# Tuning a nanobody against a MORN repeat protein

The target is a MORN repeat-containing protein from Desulfobacterales, or possibly one domain of it.

Target sequence: MSGVGIVHYTKNDEPGTLVAEWCHSEYGNGTGVATGGPSKGFEGHYRIIYYDDQGNLQAERELDIKKSGAQYQVSWLNNGDVSAVGIGIETSGGLSVGYRD

Starting nanobody: QVQLVESGGGLVQAGGSLTLSCVASGRTFSTLNMGWFRQAPGKEREFVAAISSGFGFTNYADSVKGRFTISRDDAKNTVYLQMNSLKPEETAVYYCAARREVRRYWREEDVDYWGQGTQVTVSS

A model of the two together, with the target as the first chain:
Amino acid sequence: MSGVGIVHYTKNDEPGTLVAEWCHSEYGNGTGVATGGPSKGFEGHYRIIYYDDQGNLQAERELDIKKSGAQYQVSWLNNGDVSAVGIGIETSGGLSVGYRD
Amino acid sequence: QVQLVESGGGLVQAGGSLTLSCVASGRTFSTLNMGWFRQAPGKEREFVAAISSGFGFTNYADSVKGRFTISRDDAKNTVYLQMNSLKPEETAVYYCAARREVRRYWREEDVDYWGQGTQVTVSS
């Protein structure tokens, strides 16, 4: 059985950066930071680091965000291979993504 | 079916480092949660570390936190265990393990696939 969860991305003042808040059916909840993306919008390629609720490193991945109409298609990659996927919608300045792994 | 083959075991002095590798057969590696167990002489097999499919979430036994690091390379179907600051009590056969179900906490009876084991000996 796959794990399921939600991650919410917001922009901050640092260009190319997303702040993440996540929860996962088995691993609890935490935060994250995606870097190296484009300065505008959510679409692009990022390096994402996830932390648990104690601030410990939990995961590190490449993050690919694409938009098709109103839907965002999200992929997490390890060394170029897709290892998890999600879909999302943008509301009120944030991107909310449901995922499974 | 999945076959797991460990390598990298051997003799190392206390305080030293060693990297274990486990190569999985088959094209399902990216969907497998990977882990390591160890069994010292006269003891039960115990959990050491695991890394999930998907995001690569990690979990460690308390006794190895901060010294051991698990990682995976899905393109090579390989999971690694970097062991630093090794102690004599960590002498054991180390087993690669895989399971299909995503779980943070691993029990021996829940493992779907086992490797043959590789001996690690830490001399004082």

The site lies mostly on the target's strands, where aromatic residues such as Trp22, Tyr27, Trp76 and Tyr99 mix with charged ones such as Arg61 and Asp101. The nanobody meets it mainly through its CDR2 and CDR3 loops.

All structures and binding effects here come from computation, not measurement. Each trial mutates the baseline, the best binder so far. Numbering runs sequentially along each chain.

## Gly54 to Pro, Thr58 to Ile, Arg104 to Tyr

Problem: In CDR2, Gly54's backbone hydrogen-bonds to target Arg61 and Ser83, and Thr58 grazes target Leu57 and Gln58. In CDR3, Arg104 rests on target Tyr27. Can a variant with Pro54, Ile58 and Tyr104 out-bind the baseline?

Solution: No, it is predicted to fall far short, with no reliable placement on the target. Proline may distort the hydrogen-bonding backbone, though any of these mutations could contribute.

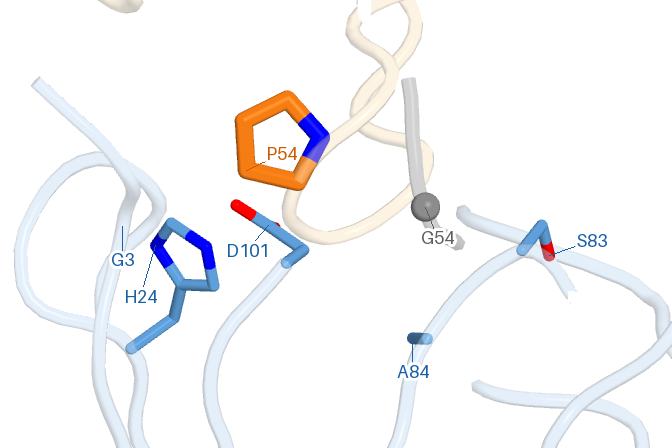
Gly54 to Pro, overlaid on the earlier pose, with the old residue gray, the new orange, and target His24, Ser83, Ala84 and Asp101 blue. Only one of the repeated predictions is pictured each time, with dashes for its possible hydrogen bonds; the text counts only contacts that most of the models share.

## Phe57 to Leu

Problem: The binder's Phe57, in CDR2, nestles against target Trp22, His24, Tyr27, Gln58 and Ala59. After mutation to Leu, how well does this nanobody bind?

Solution: Probably far less well, as the prediction yields no convincing complex. Leucine is also hydrophobic, so this aromatic patch seems to need the ring's size and flat face.

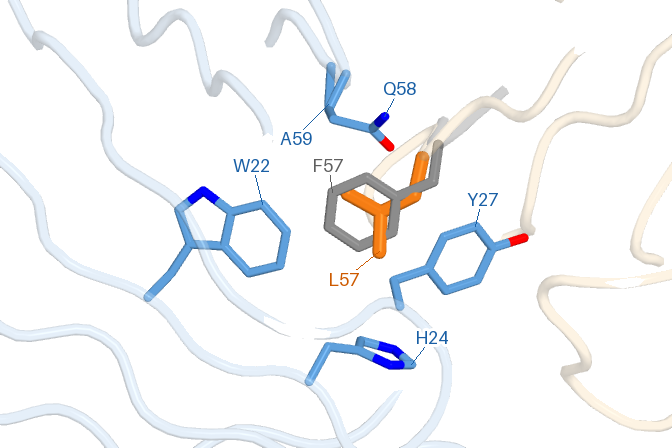
Phe57 to Leu among target Trp22, His24, Tyr27, Gln58 and Ala59.

## Phe55 to Asn, Gly56 to Tyr, Arg104 to Leu

Problem: Phe55 lies against target His24, Trp76, Ala84, Tyr99 and Asp101, its backbone bonding to target Arg61. Gly56 skims the surface, and Arg104 contacts target Tyr27. Do Asn55, Tyr56 and Leu104 make a weaker binder?

Solution: Yes, a much weaker one by prediction, with no trustworthy pose. Small, polar asparagine plausibly suits the hydrophobic patch poorly, but its effect is not isolated.

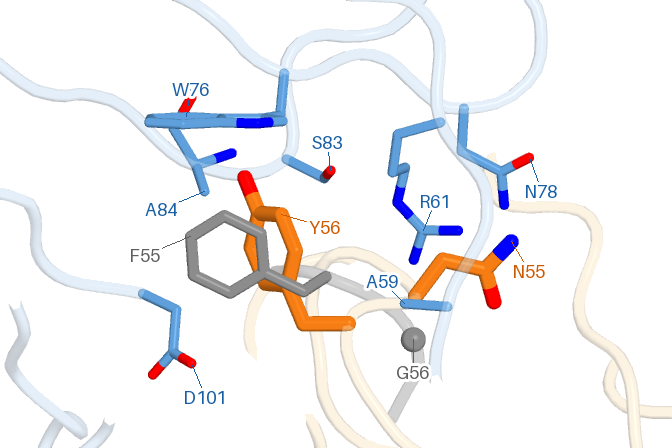
Phe55 to Asn and Gly56 to Tyr, overlaid on the earlier pose, near target Arg61, Trp76 and Ala84.

## Gly54 to Asn, Arg104 to Glu

Problem: Gly54 bonds to target Arg61 and Ser83, while Arg104 leans on target Tyr27. Is a variant with Asn54 and Glu104 predicted to bind more strongly?

Solution: No, it appears to bind far more weakly, and its position is uncertain. Asparagine may disturb the CDR2 turn, or the charge reversal in CDR3 may be costly.

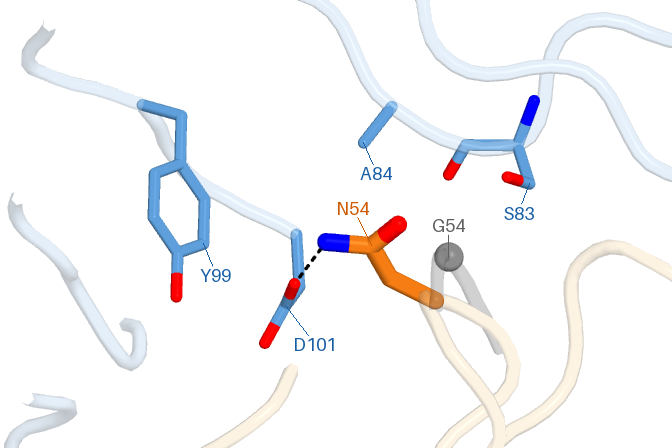
Gly54 to Asn beside target Ser83, Ala84, Tyr99 and Asp101.

## Arg99 to Ala, Glu101 to Asp, Arg104 to Lys

Problem: In CDR3, Arg99 has no lasting target contact, Glu101 touches target Met1, and Arg104 touches target Tyr27. Is a variant with Ala99, Asp101 and Lys104 worse at binding than the baseline?

Solution: No, it's predicted to be better, and becomes the baseline. The binder's Asp101 hydrogen-bonds to the backbone of target Met1 and Lys104 stays on target Tyr27, though Phe55 leaves target His24. The new bond may help, but no single mutation can take the credit.

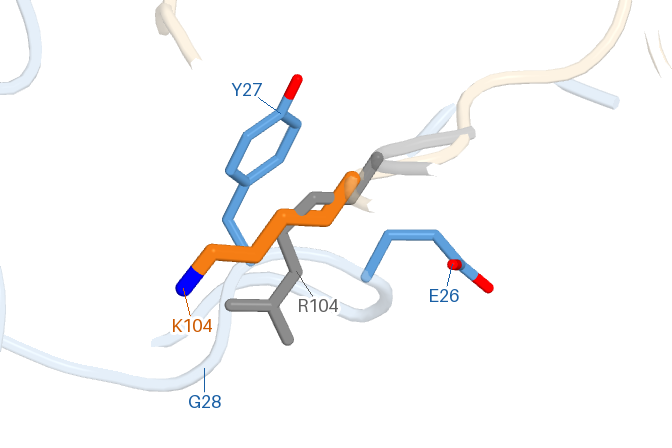
Arg104 to Lys beside target Glu26, Tyr27 and Gly28.

## Ser52 to Asp, Gly54 to Asp, Asp101 to Glu

Problem: Ser52 sits against target Tyr27, Gly54 bonds to target Arg61 and Ser83, and the binder's Asp101 bonds to target Met1. Can a variant with Asp52, Asp54 and Glu101 out-bind the baseline?

Solution: No, predicted binding falls far short, and no dependable complex emerges. The new CDR2 acids may be repelled by the target's Asp101.

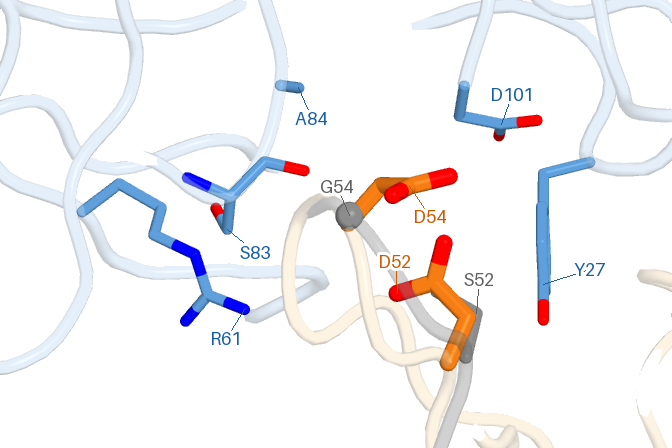
Gly54 to Asp and Ser52 to Asp near target Tyr27, Arg61 and Asp101.

## Gly56 to Phe, Val102 to Ala

Problem: Gly56 brushes target Gln58, Ala59 and Arg61. Val102 shares a backbone hydrogen bond with target Met1 and touches target Ser2 and Glu26. With Phe56 and Ala102, how well does the nanobody bind?

Solution: About as well as before, the prediction suggests, so the baseline stays. Phe56 settles against target Arg61 and Asn78, while Ala102 keeps only target Glu26. Gain and loss may cancel.

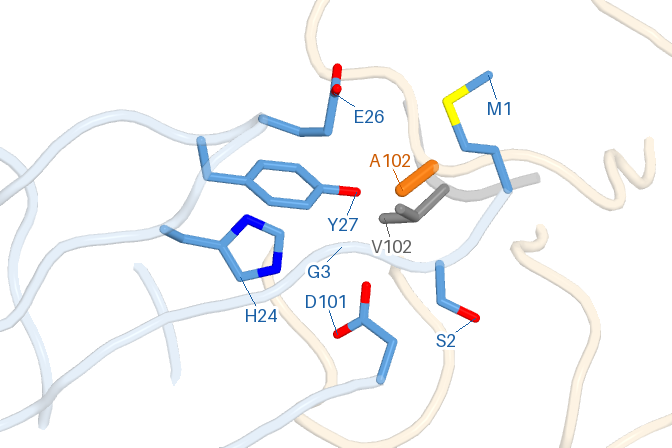
Val102 to Ala near target Met1, Ser2 and Glu26.

## Ala99 to Gln, Asp101 to Glu

Problem: Ala99 makes no consistent contact, and the binder's Asp101 bonds to target Met1. Would Gln99 and Glu101 make this a weaker binder?

Solution: Not weaker, just equivalent in prediction, and neither is kept. Gln99 stays unengaged, Glu101 preserves the bond, and Val102 picks up target Gly3. Either acid seems to serve.

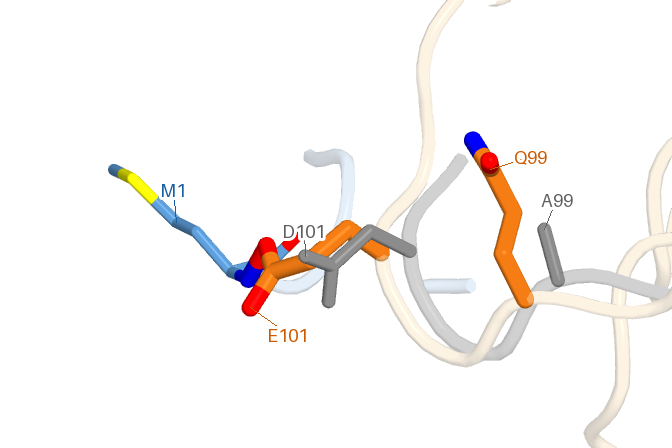
Asp101 to Glu and Ala99 to Gln, with target Met1.

## Phe55 to Met

Problem: Phe55 presses on target Trp76, Ala84, Tyr99 and Asp101, with a backbone bond to target Arg61. Is the Met55 variant predicted to bind more strongly?

Solution: Yes, it appears to bind far more strongly, and becomes the baseline. Met55 fits against target Tyr50, Trp76, Ala84 and Tyr99. Phe57 gains a backbone bond to target Tyr27, and Val102 reaches target His24. Flexible methionine probably fills this hydrophobic pocket while letting its neighbours settle better than a rigid ring does.

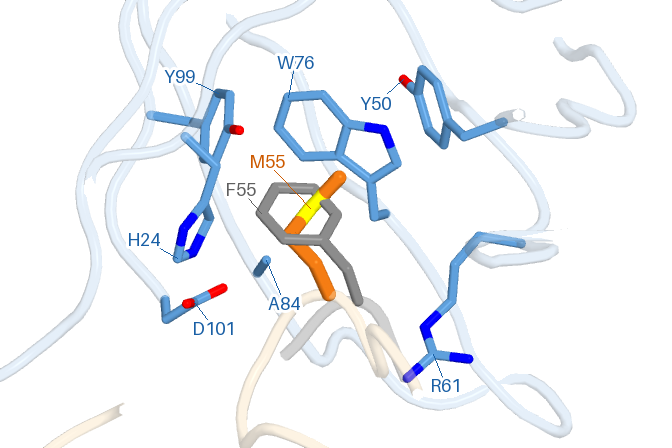
Phe55 to Met among target Tyr50, Trp76, Ala84 and Tyr99.

## Ser52 to Glu, Arg100 to Ser

Problem: Ser52 contacts target Tyr27, while the binder's Arg100 only grazes target Met1. Is a variant with Glu52 and Ser100 worse at binding than the baseline?

Solution: Yes, it is predicted to be worse. Ser100 remains peripheral. Glu52 keeps target Tyr27 but sits near target Asp101, and Phe57 loses its backbone bond. Charge repulsion probably outweighs some added packing elsewhere.

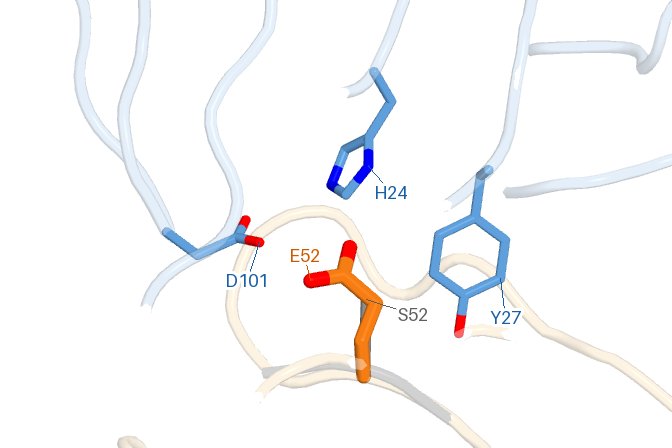
Ser52 to Glu near target His24, Tyr27 and Asp101.

## Ser52 to Leu, Phe57 to Val

Problem: Ser52 and Phe57 both meet target Tyr27, and Phe57 also covers the patch around target Trp22 and His24. Can a variant with Leu52 and Val57 out-bind the baseline?

Solution: No, it is expected to fall far short, and cannot be placed with confidence. Losing the ring is the likely cause, as with Phe57 to Leu, though Leu52 may contribute.

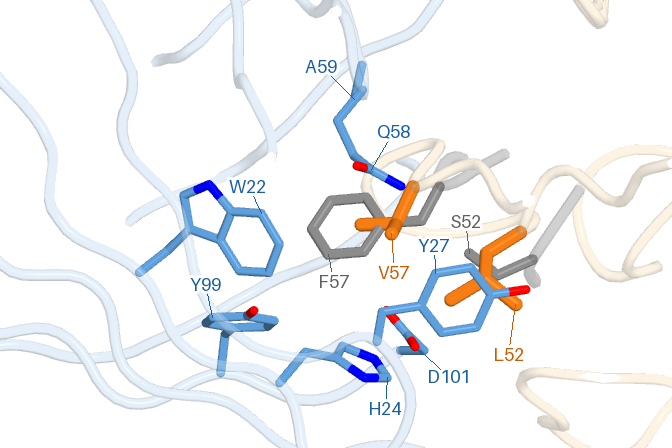
Phe57 to Val and Ser52 to Leu near target Trp22, His24 and Tyr27.

## Ser53 to Asn, Gly54 to Asp

Problem: Ser53 just reaches target Asp101, and Gly54 bonds to target Arg61 and Ser83. With Asn53 and Asp54, how well does the nanobody bind?

Solution: Probably far less well, by prediction. Asn53 makes only glancing contact. Asp54 keeps the backbone bonds but presses against target Asp101, while the binder's Ser52, Met55 and Phe57 all shed contacts. Repulsion between the acids may unsettle the loop.

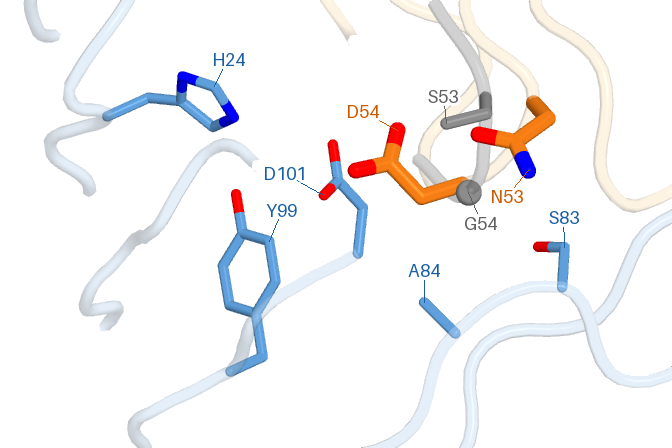
Gly54 to Asp and Ser53 to Asn near target Ser83, Ala84 and Asp101.

## Val102 to Asp, Lys104 to Arg

Problem: Val102 bonds to target Met1 and touches target His24 and Glu26, while Lys104 lies on target Tyr27. Do Asp102 and Arg104 make a weaker binder?

Solution: Yes, predicted binding is weaker. Asp102 loses target His24 and sits near target Asp101. Arg104 gains a hydrogen bond to target Tyr27 as Phe57 loses its own. Like charges are again a plausible cause.

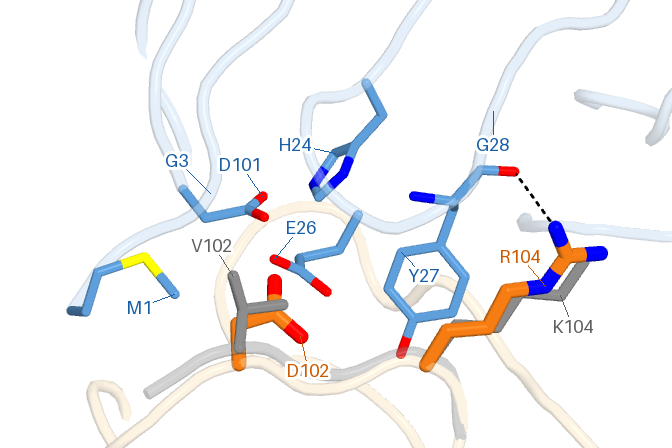
Val102 to Asp and Lys104 to Arg near target Glu26, Tyr27 and Asp101.

## Gly54 to Ser, Asp101 to Glu

Problem: Gly54's backbone holds target Arg61 and Ser83, and the binder's Asp101 bonds to and rests on target Met1. Is a variant with Ser54 and Glu101 predicted to bind more strongly?

Solution: Yes, it appears to, and both mutations join the baseline. Ser54 keeps the old bonds, adds a backbone bond to target Asp101, and nestles against that residue and target Ala84. Ser52 also bonds to target Asp101, leaving target Tyr27, while CDR3 largely releases target Met1. A small, neutral residue may let CDR2 engage the acid, although serine is not tested alone.

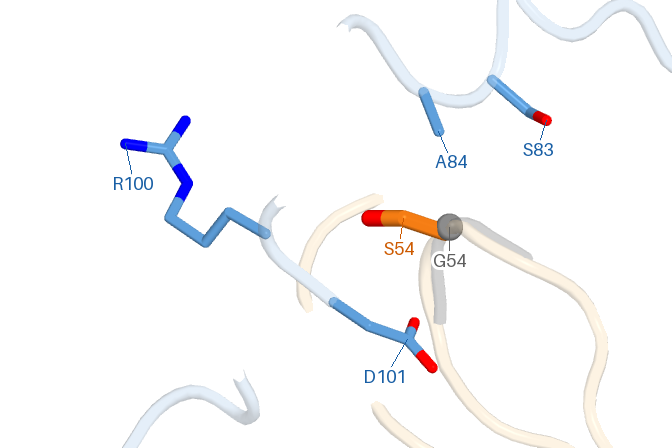
Gly54 to Ser beside target Ser83, Ala84, Arg100 and Asp101.

## Ser53 to Glu, Ser54 to Tyr, Gly56 to Ala

Problem: Ser53 and Gly56 make only light contact, while Ser54 bonds to target Arg61, Ser83 and Asp101. Is a variant with Glu53, Tyr54 and Ala56 worse at binding than the baseline?

Solution: Yes, it is computed to be worse. Tyr54 reaches target Arg100 but loses the bond to target Arg61, and Glu53 and Ala56 add little. The lost bond may matter, as may another acid near target Asp101.

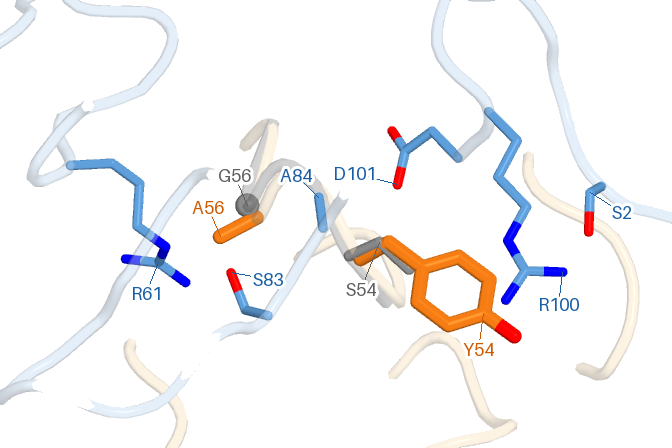
Ser54 to Tyr and Gly56 to Ala near target Arg61, Arg100 and Asp101.

## Leu32 to Tyr, Met55 to Phe, Ala99 to Gly

Problem: Leu32, in CDR1, and Ala99 lack stable contacts. Met55 sits against target Trp76, Ala84, Tyr99 and Asp101, its backbone bonding to the last. Can a variant with Tyr32, Phe55 and Gly99 out-bind the baseline?

Solution: No, it falls far short in prediction. Phe55 occupies the pocket and reaches target Ala59 and Arg61, but the nanobody shifts and Ser52 loses its bond to target Asp101. Tyr32 and Gly99 stay unengaged, so the ring is the likeliest cause, matching methionine's earlier advantage.

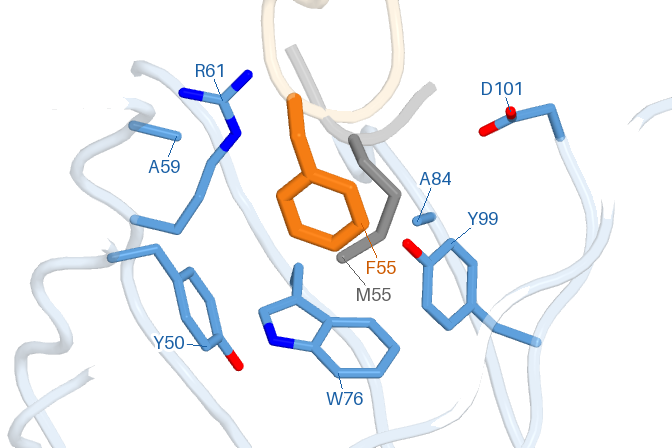
Met55 to Phe among target Tyr50, Arg61, Trp76 and Tyr99.

## Ser53 to Leu, Gly56 to Ser

Problem: Ser53 grazes target Asp101, and Gly56 skims target Gln58, Ala59 and Arg61. With Leu53 and Ser56, how well does the nanobody bind?

Solution: Probably far less well, according to the prediction. Yet Leu53 rests on target Asp101 and Ser56 hydrogen-bonds to target Arg61. These added contacts do not explain the drop.

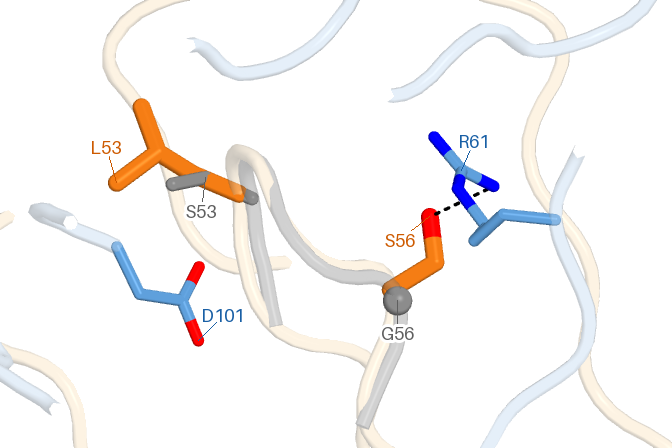
Gly56 to Ser and Ser53 to Leu near target Arg61 and Asp101.

## The resulting nanobody

The best design carries Gly54 to Ser, Phe55 to Met, Arg99 to Ala and Arg104 to Lys, with binder position 101 back at its original Glu. It is predicted to bind far better than the start, through a confidently modelled interface.

Final sequence: QVQLVESGGGLVQAGGSLTLSCVASGRTFSTLNMGWFRQAPGKEREFVAAISSSMGFTNYADSVKGRFTISRDDAKNTVYLQMNSLKPEETAVYYCAAAREVRKYWREEDVDYWGQGTQVTVSS

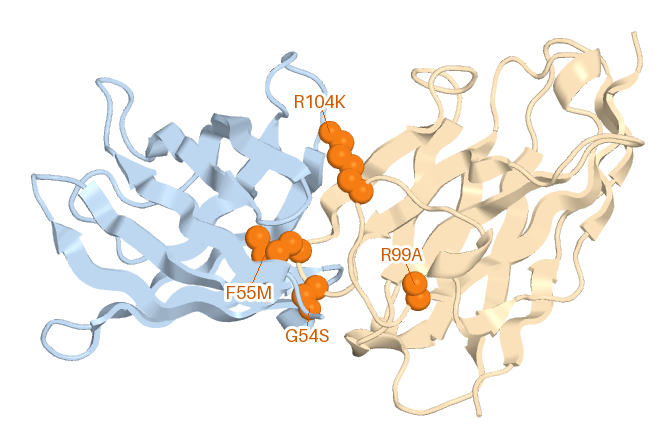
The final complex, with the target pale blue, the binder pale orange and the mutated side chains as orange spheres.

## What this target wants

The predictions favor an interface carried by CDR2. Binder position 57 wants phenylalanine against target Trp22, His24 and Tyr27, and position 55 prefers flexible methionine against target Trp76, Ala84 and Tyr99. Small, neutral serines suit binder positions 52 and 54, where hydrogen bonds engage target Asp101. In CDR3, Val102 and Lys104 lend support around target His24, Glu26 and Tyr27, while binder position 101 accepts either acid.

The predictions disfavor smaller aliphatic residues at binder position 57, and acids at 52, 54 or 102, which lie close to target Asp101. They also give no reason to replace the binder's Ser53 or Gly56, where extra contacts bring no predicted gain.